# Fitting a minibinder to the lysine N-acyltransferase MbtK

A binder at this site on MbtK, a lysine N-acyltransferase from Actinomycetes, must deal with acidic, basic and nonpolar groups in close quarters. Covering nonpolar surface is generally favorable, whereas stripping water from a charge is costly unless a partner takes its place. Here a script changed a 64-residue minibinder, each trial starting from the best design so far, called the parent sequence. All structures and binding outcomes were computed predictions, and none was measured in an assay.

Target sequence: MSARPASDGEAGPPPVPRLPEPWSVRVASGDADVELVHRWMIQPHVEKYWQQAWTPRQWRDEFDRQLAGAHSLPCLVAHDGVDIAYIEVYRVARDGLADYVPHEPHDLGVHIAIGDRDRTGRGLGRALLAALADGLLAAEPECDRVVAEPDRENTASVIAFRVAGFVQGREVALPDKTAVVMTYERRGPR

Starting binder: MSFFLFFGDNREEGEKLIKRILRKIKRLAERNPEIRELYQEYKNGSPRTKREYFAELAKLVEKQ

The two are predicted to dock like this:
Amino acid sequence: MSARPASDGEAGPPPVPRLPEPWSVRVASGDADVELVHRWMIQPHVEKYWQQAWTPRQWRDEFDRQLAGAHSLPCLVAHDGVDIAYIEVYRVARDGLADYVPHEPHDLGVHIAIGDRDRTGRGLGRALLAALADGLLAAEPECDRVVAEPDRENTASVIAFRVAGFVQGREVALPDKTAVVMTYERRGPR
Amino acid sequence: MSFFLFFGDNREEGEKLIKRILRKIKRLAERNPEIRELYQEYKNGSPRTKREYFAELAKLVEKQ
């Protein structure tokens, strides 16, 4: 996988979202994070849509690739000190999605995997989606909207994004799936 | 130029376009080892790598 060259000028890598307590977020790195993400990605509920049930070595290579560039940022999200989700924040203008949808120069996108379903539940996961969107807008003043692109067949995810405040938009055919474009826009002046 | 900025706006038309391109890719892969190898990478790729390999394949078949 390769990242696209920057098309939004000199913008750096995607920001770490600013999440309020009891949430915390860190950049994924090192062997322990690799092993955790590996364990989550092989679970059926995650693998079904992510299709990245890779080895730990492959995940380490992927973290290294993202961290060396300015396209995407891998993060782990914790609640009350317990890791519950893996996220990737990406600059839409530097992502393959940009070839398929209109976008603004500073749009940020998000992919999320809930690692521990039993602990997280629907309420906590939906609260995370809202906090994540607000946290990205807070961290990146030039960004006016956060984008998600769940598979249209993943109705639970589409519903979760909608309940979290994302506006459901058009369906877009991609080489890997038919996605529903979901957007969370900044309200008012930056 | 964005491959789908002008043509992939409609879901059904985008799906048809992708399928047409994939059919051409498959036909050319029968005779072209470079296209065959890239097609295997596309088939085995993650969702995001599928998009990148598809873009490369589309450029190659466009030159045919």

In the starting model, the binder's first helix lay along the target's Glu171 to Thr178 segment. The second contributed Tyr42, while the third presented Arg48 and Arg51 to target carboxylates and rested Phe54 on target Pro175.

## Trial 1: Arg11Asn

Introduced into the binder, Arg11Asn gave a predicted affinity that was essentially conserved. In the first helix, arginine had paired with target Glu171 while sitting near the like charge of target Arg152. Asparagine hydrogen-bonded to the target's Glu171 and Ala173 backbone, and binder Glu15 gained a salt bridge to Arg152. Gains and losses may have canceled, and the change was not kept.

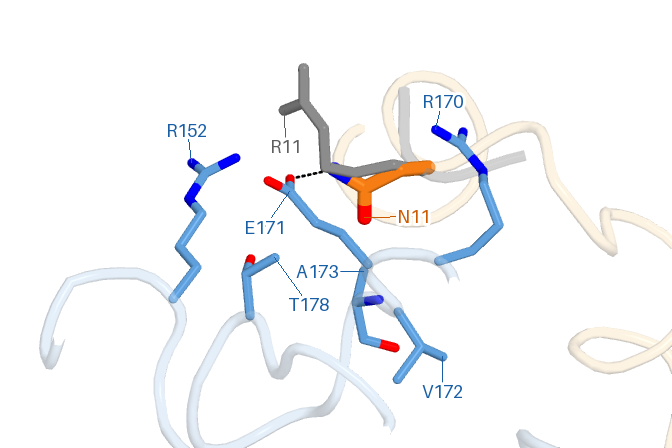
Arg11Asn, with the old side chain gray, the new one orange and target residues, including Arg152, Glu171 and Ala173, blue. The close-ups each come from a single predicted structure, whose polar contacts are dashed; only those that persist from model to model count as bonds in the text.

## Trial 2: Arg11Val

Relative to the parent sequence, Arg11Val was predicted to strongly favor complex formation. Valine settled against target Glu171, Val172 and Ala173, and binder Glu15 again paired with target Arg152. Asparagine had also removed the positive charge and allowed that pairing, so the benefit probably came from fitting a compact nonpolar group against the strand. Val11 was carried forward.

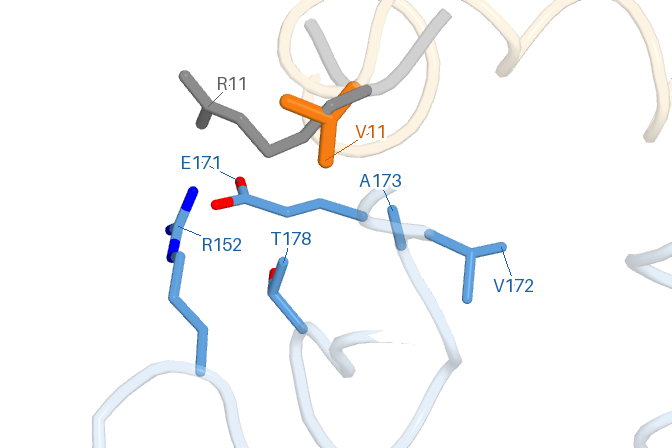
Arg11Val beside target Arg152, Glu171, Val172, Ala173 and Thr178.

## Trial 3: Asp9Asn

With Asp9Asn, the modelled interaction was largely undisturbed. This binder loop residue lost its salt bridge to target Arg170, while binder Arg48 gained one to target Glu62. The original pair may have been worth little, or its loss was offset. Asp9 stayed.

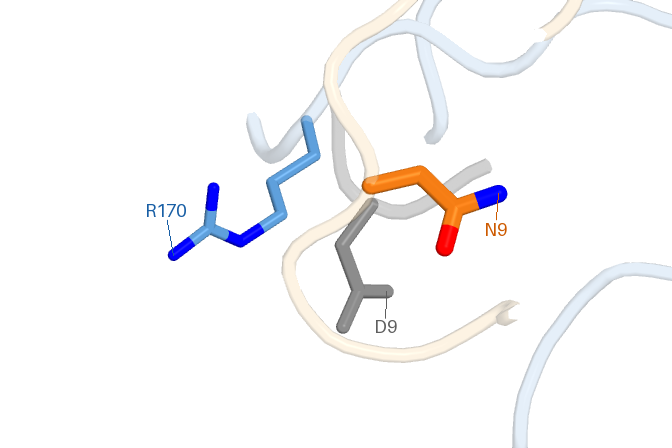
Asp9Asn with target Arg170.

## Trial 4: Phe6Leu and Ser46Pro

Introduced together, Phe6Leu and Ser46Pro compromised the predicted affinity. Neither residue at binder position 6 had a lasting target contact, and proline lay against target Gln52 and Trp54 just as serine had. The contacts did not explain the loss, although proline could have constrained the loop leading into the third helix. Both changes were discarded.

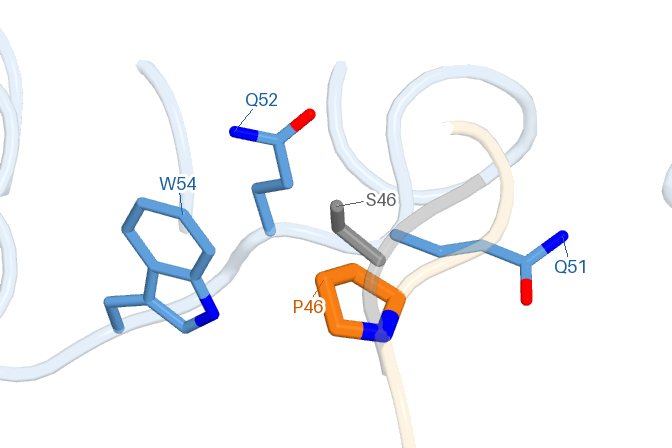
Ser46Pro beside target Gln51, Gln52 and Trp54.

## Trial 5: Leu5Lys and Phe6Leu

Compared with the parent sequence, Leu5Lys with Phe6Leu seemed to leave computed complex formation unaffected. Binder position 5 lost its packing against target Tyr100, and position 6 remained unengaged. Perhaps in compensation, binder Phe3 reached Tyr100, and both Phe3 and Phe4 formed main-chain hydrogen bonds with target Asp99. Neither change was kept, but the tolerance of Leu6 here cast suspicion on Pro46 in the previous trial.

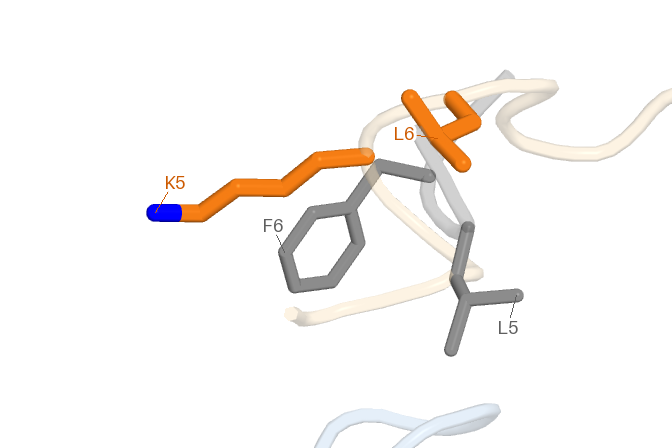
Leu5Lys and Phe6Leu, with the old binder laid onto the new pose and no target residue near enough to draw.

## Trial 6: Asp9Glu and Phe54Trp

Due to Asp9Glu and Phe54Trp, the predicted interaction was severely undermined. Glutamate did not maintain the bridge to target Arg170. Tryptophan still met target Pro175, but binder Glu15 and Lys50 lost their packing against target Ala173 and Asp176, respectively. Since losing the Arg170 bridge had been tolerated before, the bulkier ring was the likelier cause, though it was not tested alone. The pair was dropped.

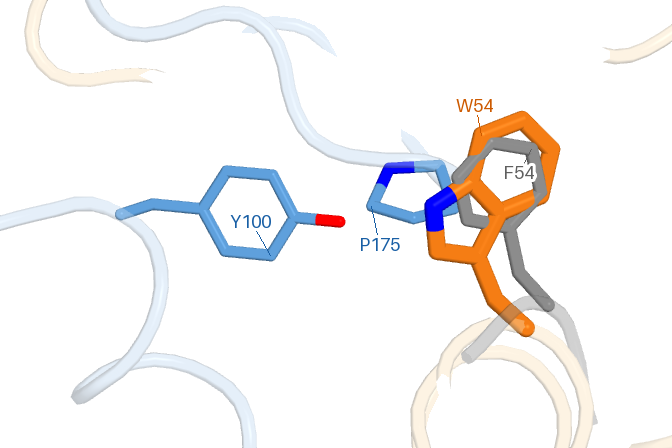
Phe54Trp with target Tyr100 and Pro175.

## Trial 7: Lys50Arg

Placed in the binder's third helix, Lys50Arg lowered the expected affinity. Lysine had rested against target Asp176, whereas arginine only grazed target Gln51, Pro175 and Asp176. With the charge unchanged, the broad guanidinium group presumably fitted less well than the slimmer lysine, which was retained.

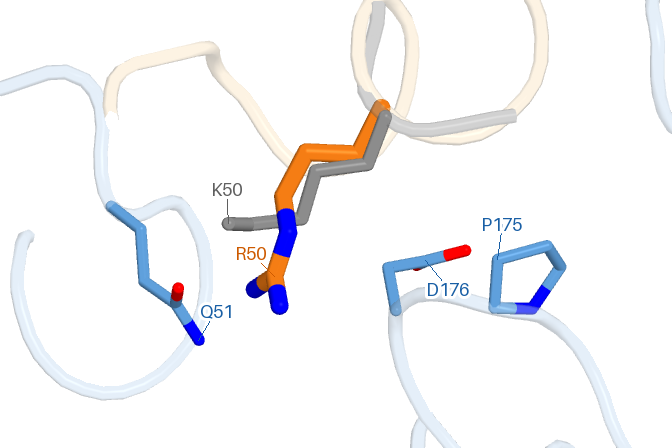
Lys50Arg near target Gln51, Pro175 and Asp176.

## Trial 8: Ala55Pro

Relative to the parent sequence, Ala55Pro appeared to favor complex formation in the model. Alanine had made no persistent contact, but proline packed against target Asp99. Binder Arg51 gained packing and a backbone hydrogen bond with target Tyr100 while losing a bridge to target Asp95, and binder Tyr42 exchanged its hydrogen bond to target Pro175 for packing.

Proline usually disrupts helices, so a local adjustment of the third helix may have improved its seating. Pro55 joined the parent sequence.

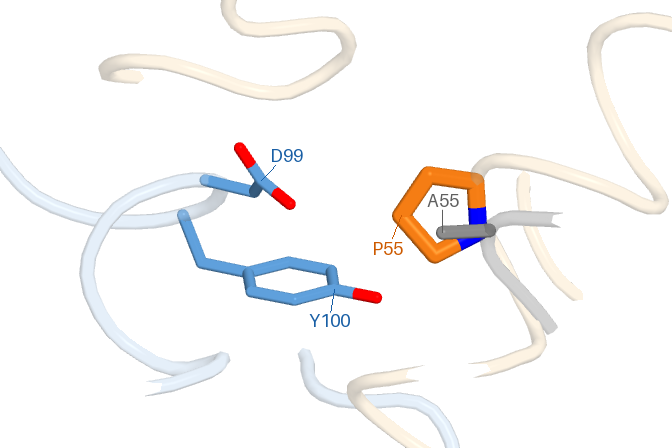
Ala55Pro beside target Asp99 and Tyr100.

## Trial 9: Phe4Tyr

After Phe4Tyr, the computed interaction was about as strong as before. This binder loop residue extended its reach from target Tyr100 to Val101 and Pro102, and binder Phe3 engaged target Asp99 and Tyr100. However, binder Leu5 let go of Val101 and Pro102, suggesting that the packing had mostly been redistributed. Phe4 stayed.

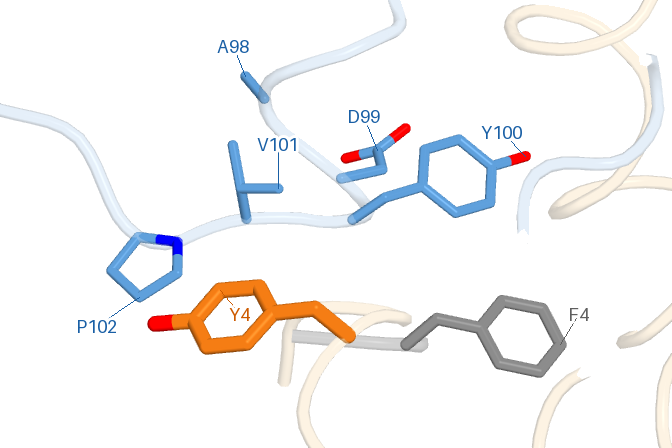
Phe4Tyr alongside target residues Ala98 to Pro102.

## Trial 10: Glu52Arg and Lys59Arg

Introduced into the third helix, Glu52Arg and Lys59Arg improved the predicted affinity. Binder Glu52 had only brushed target Gly96, and Arg52 lightly touched target Ser2 and Gly96. Position 59 had no consistent contact either way. These contacts offered no explanation, although added positive charge might have suited the site's acidic groups. Both changes were carried forward, their contributions unresolved.

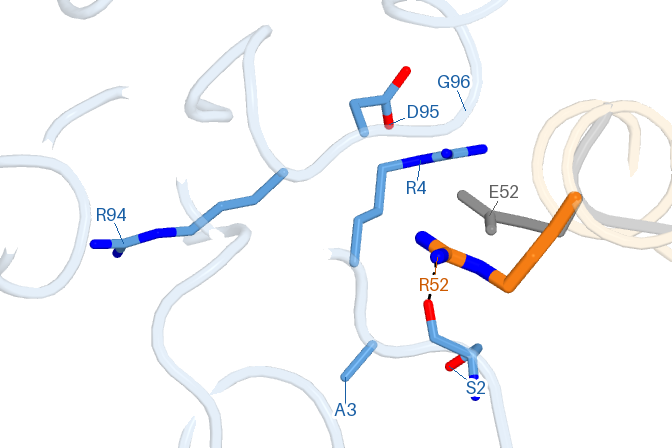
Glu52Arg with target Ser2 to Arg4 and Arg94 to Gly96.

## Trial 11: Asp9Asn and Arg48Lys

Against the new parent sequence, Asp9Asn with Arg48Lys was predicted to disfavor complex formation. Binder Arg48 had bridged the target's Glu88 and Asp95, hydrogen-bonded to its Ser72 and leaned on its Tyr90 and His111. Lysine kept only Glu88 and His111, adding a hydrogen bond to target Gln52. Binder Asp9 was by now unengaged, and asparagine merely skimmed target Arg170, so the thinner network at position 48 was the likelier cause. Neither change was kept.

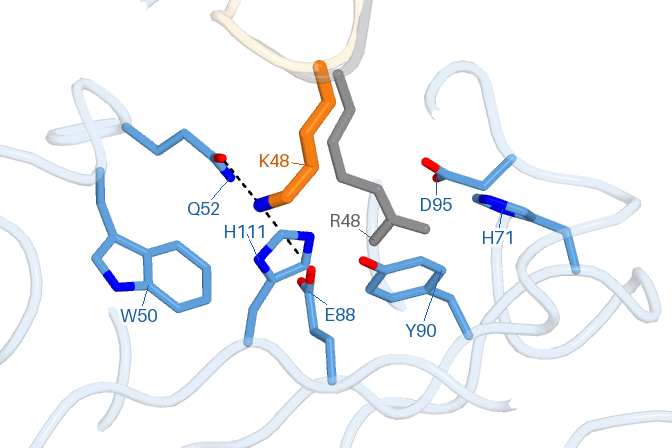
Arg48Lys among target residues including Gln52, Glu88, Tyr90, Asp95 and His111.

## Trial 12: Phe7Leu and Phe54Thr

Owing to Phe7Leu and Phe54Thr, the modelled interaction was greatly weakened. Binder Phe7 had spanned target Val101, Pro102, Arg170 and Val172, and leucine held none of them. Threonine still touched target Pro175, but binder Tyr42 lost that contact and binder Val11 left target Val172. Losing either ring could have loosened the nonpolar packing, and both phenylalanines were retained.

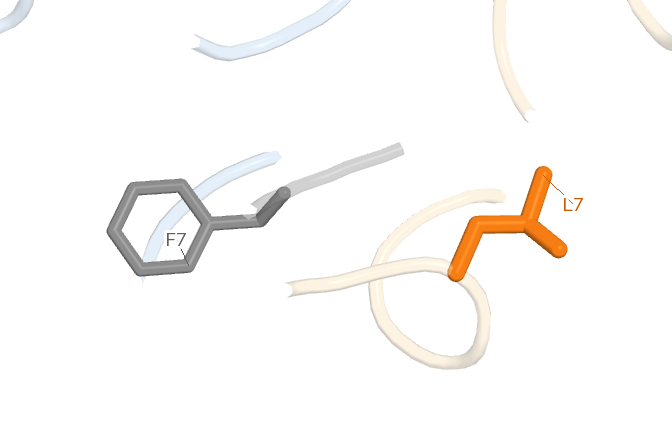
Phe7Leu, with the old binder superimposed on the new pose and no target residue close enough to show.

## Trial 13: Ile18Val and Arg48Lys

Built into the binder, Ile18Val and Arg48Lys gave a reduced computed affinity. In the first helix, isoleucine had covered target Ala173, Leu174 and Pro175, whereas valine, one carbon shorter, scarcely reached Pro175. Lys48 kept only the bridge to target Glu88. Either loss might have mattered, and the pair was set aside.

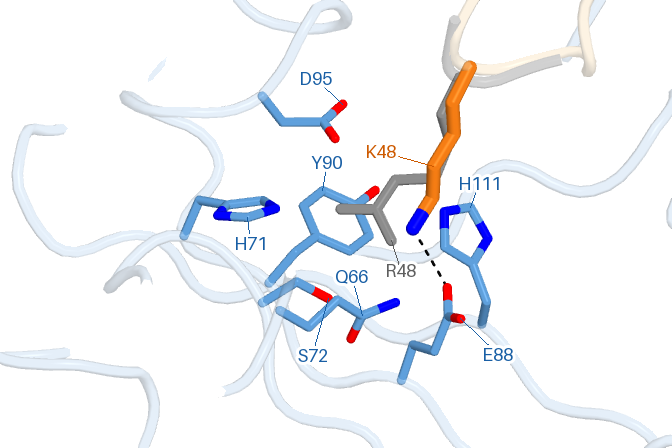
Arg48Lys with target residues including Ser72, Glu88, Tyr90, Asp95 and His111.

## Trial 14: Gly8Trp

Relative to the parent sequence, Gly8Trp seemed to leave predicted complex formation unaffected. The loop glycine had made a main-chain hydrogen bond with target Glu171. Tryptophan instead made a backbone hydrogen bond with target Arg170 and covered the target's Val101, Pro102, Arg170, Val172 and Val181. Much of that surface had already been served by binder Phe7, which may explain the lack of gain. Gly8 stayed.

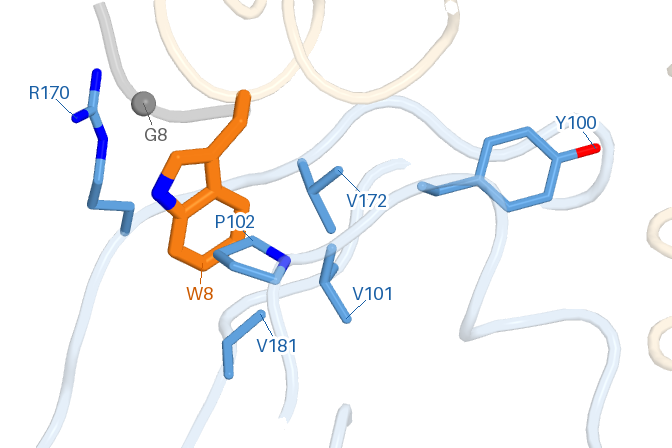
Gly8Trp, with the old binder laid onto the new pose, near target Tyr100 to Pro102, Arg170, Val172 and Val181.

## Trial 15: Arg48Pro

Due to Arg48Pro, the predicted interaction was badly undermined. The arginine's whole network gave way to a glancing contact with target Gln52, and binder Ser46 lost its hold on target Trp54. Binder Arg52 also came near the like charge of target Arg65. Proline cannot pair with carboxylates and may also have disturbed the start of the third helix. The change was rejected.

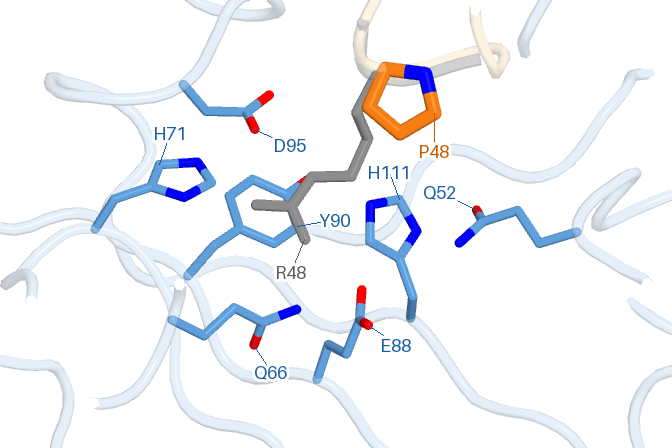
Arg48Pro with target residues including Gln52, Glu88, Asp95 and His111.

## Trial 16: Phe6Leu and Arg48Lys

Introduced as a pair, Phe6Leu and Arg48Lys compromised the expected affinity. In this parent sequence, binder Phe6 lay against target Tyr100 and Ala173 and shared a main-chain hydrogen bond with the latter. Leucine lost all of this, so its earlier tolerance may no longer have applied. Lys48 retained only target Glu88 and His111. Both changes could have contributed, and neither was kept.

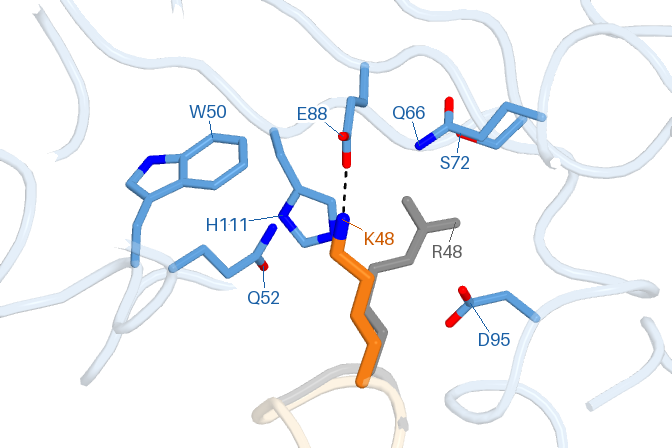
Arg48Lys near target residues including Ser72, Glu88, Asp95 and His111.

## Trial 17: Lys63Ala

Compared with the parent sequence, Lys63Ala appeared to make little difference to modelled complex formation. Neither side chain engaged the target from the far end of the third helix, consistent with that result. Binder Arg52 again approached target Arg65, without an evident net cost. Lys63 was retained.

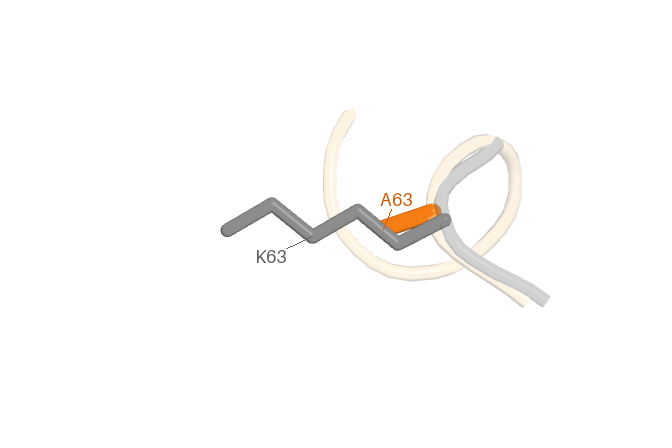
Lys63Ala, with no target residue near enough to draw.

## Trial 18: Ser46Pro and Phe54Thr

Because of Ser46Pro and Phe54Thr, the computed interaction was sharply weakened. Proline still met target Gln52 and Trp54, and threonine still met target Pro175. However, binder Tyr42 left Pro175, and binder Arg48 lost target Ser72 and Asp95 while gaining a hydrogen bond to target His111. The damage may thus have passed through neighboring residues, though neither change was isolated. Both were discarded.

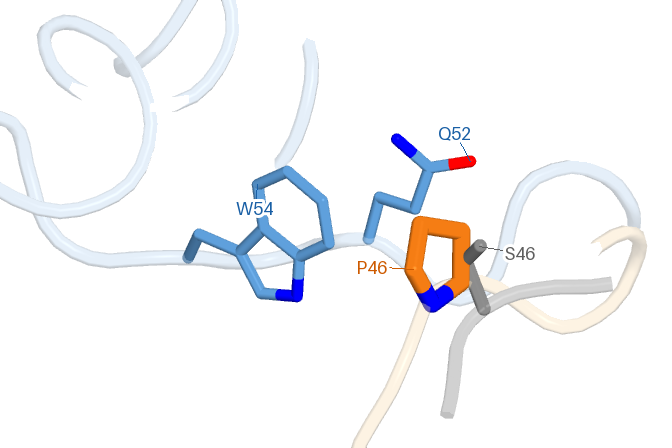
Ser46Pro beside target Gln52 and Trp54.

## The design with Arg11Val, Glu52Arg, Ala55Pro and Lys59Arg

The best design was the one reached in trial 10. It was predicted to bind far better than the start, and its interface was modelled with confidence.

Final binder: MSFFLFFGDNVEEGEKLIKRILRKIKRLAERNPEIRELYQEYKNGSPRTKRRYFPELARLVEKQ

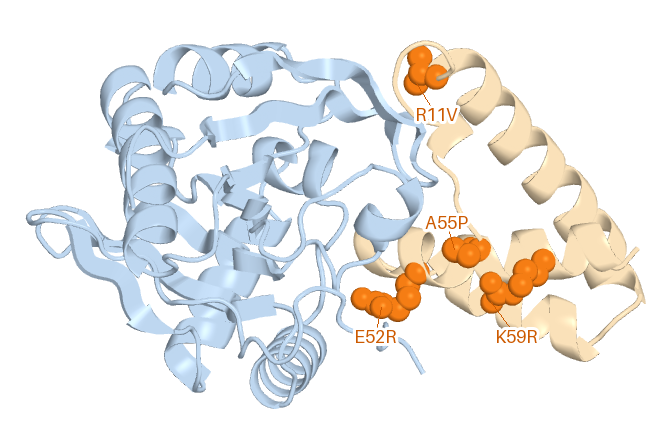
The whole final complex, with the target pale blue, the binder pale orange and side chains that differ from the start as orange spheres.

## What MbtK asked of a binder

The predictions favored nonpolar cover along the target's Glu171 to Pro175 segment, supplied by a compact valine at binder position 11 together with Ile18, Tyr42 and Phe54. Val11 had the clearest support. Every trial replacing Phe54, whether with a larger or a smaller residue, fared far worse, although each included a second change. In the binder's N-terminal loop, phenylalanines 3, 4, 6 and 7 covered target Tyr100 to Pro102, while the backbones of Phe6 and Gly8 paired with the target strand.

At the acidic groups, the models favored arginine at binder position 48, whose guanidinium could reach target Glu88, Asp95 and Ser72 at once. Binder Arg51, never varied, paired with target Glu149 and Asp176. The same helix did better with lysine than arginine at 50, with proline at 55, and with arginines introduced jointly at 52 and 59.

The predictions argued against proline at binder position 48 and, from paired changes only, against lysine there, proline at 46 and smaller side chains at 7 and 18. They gave no clear reward for larger residues at 4 or 8, which reached surface that the binder largely covered already.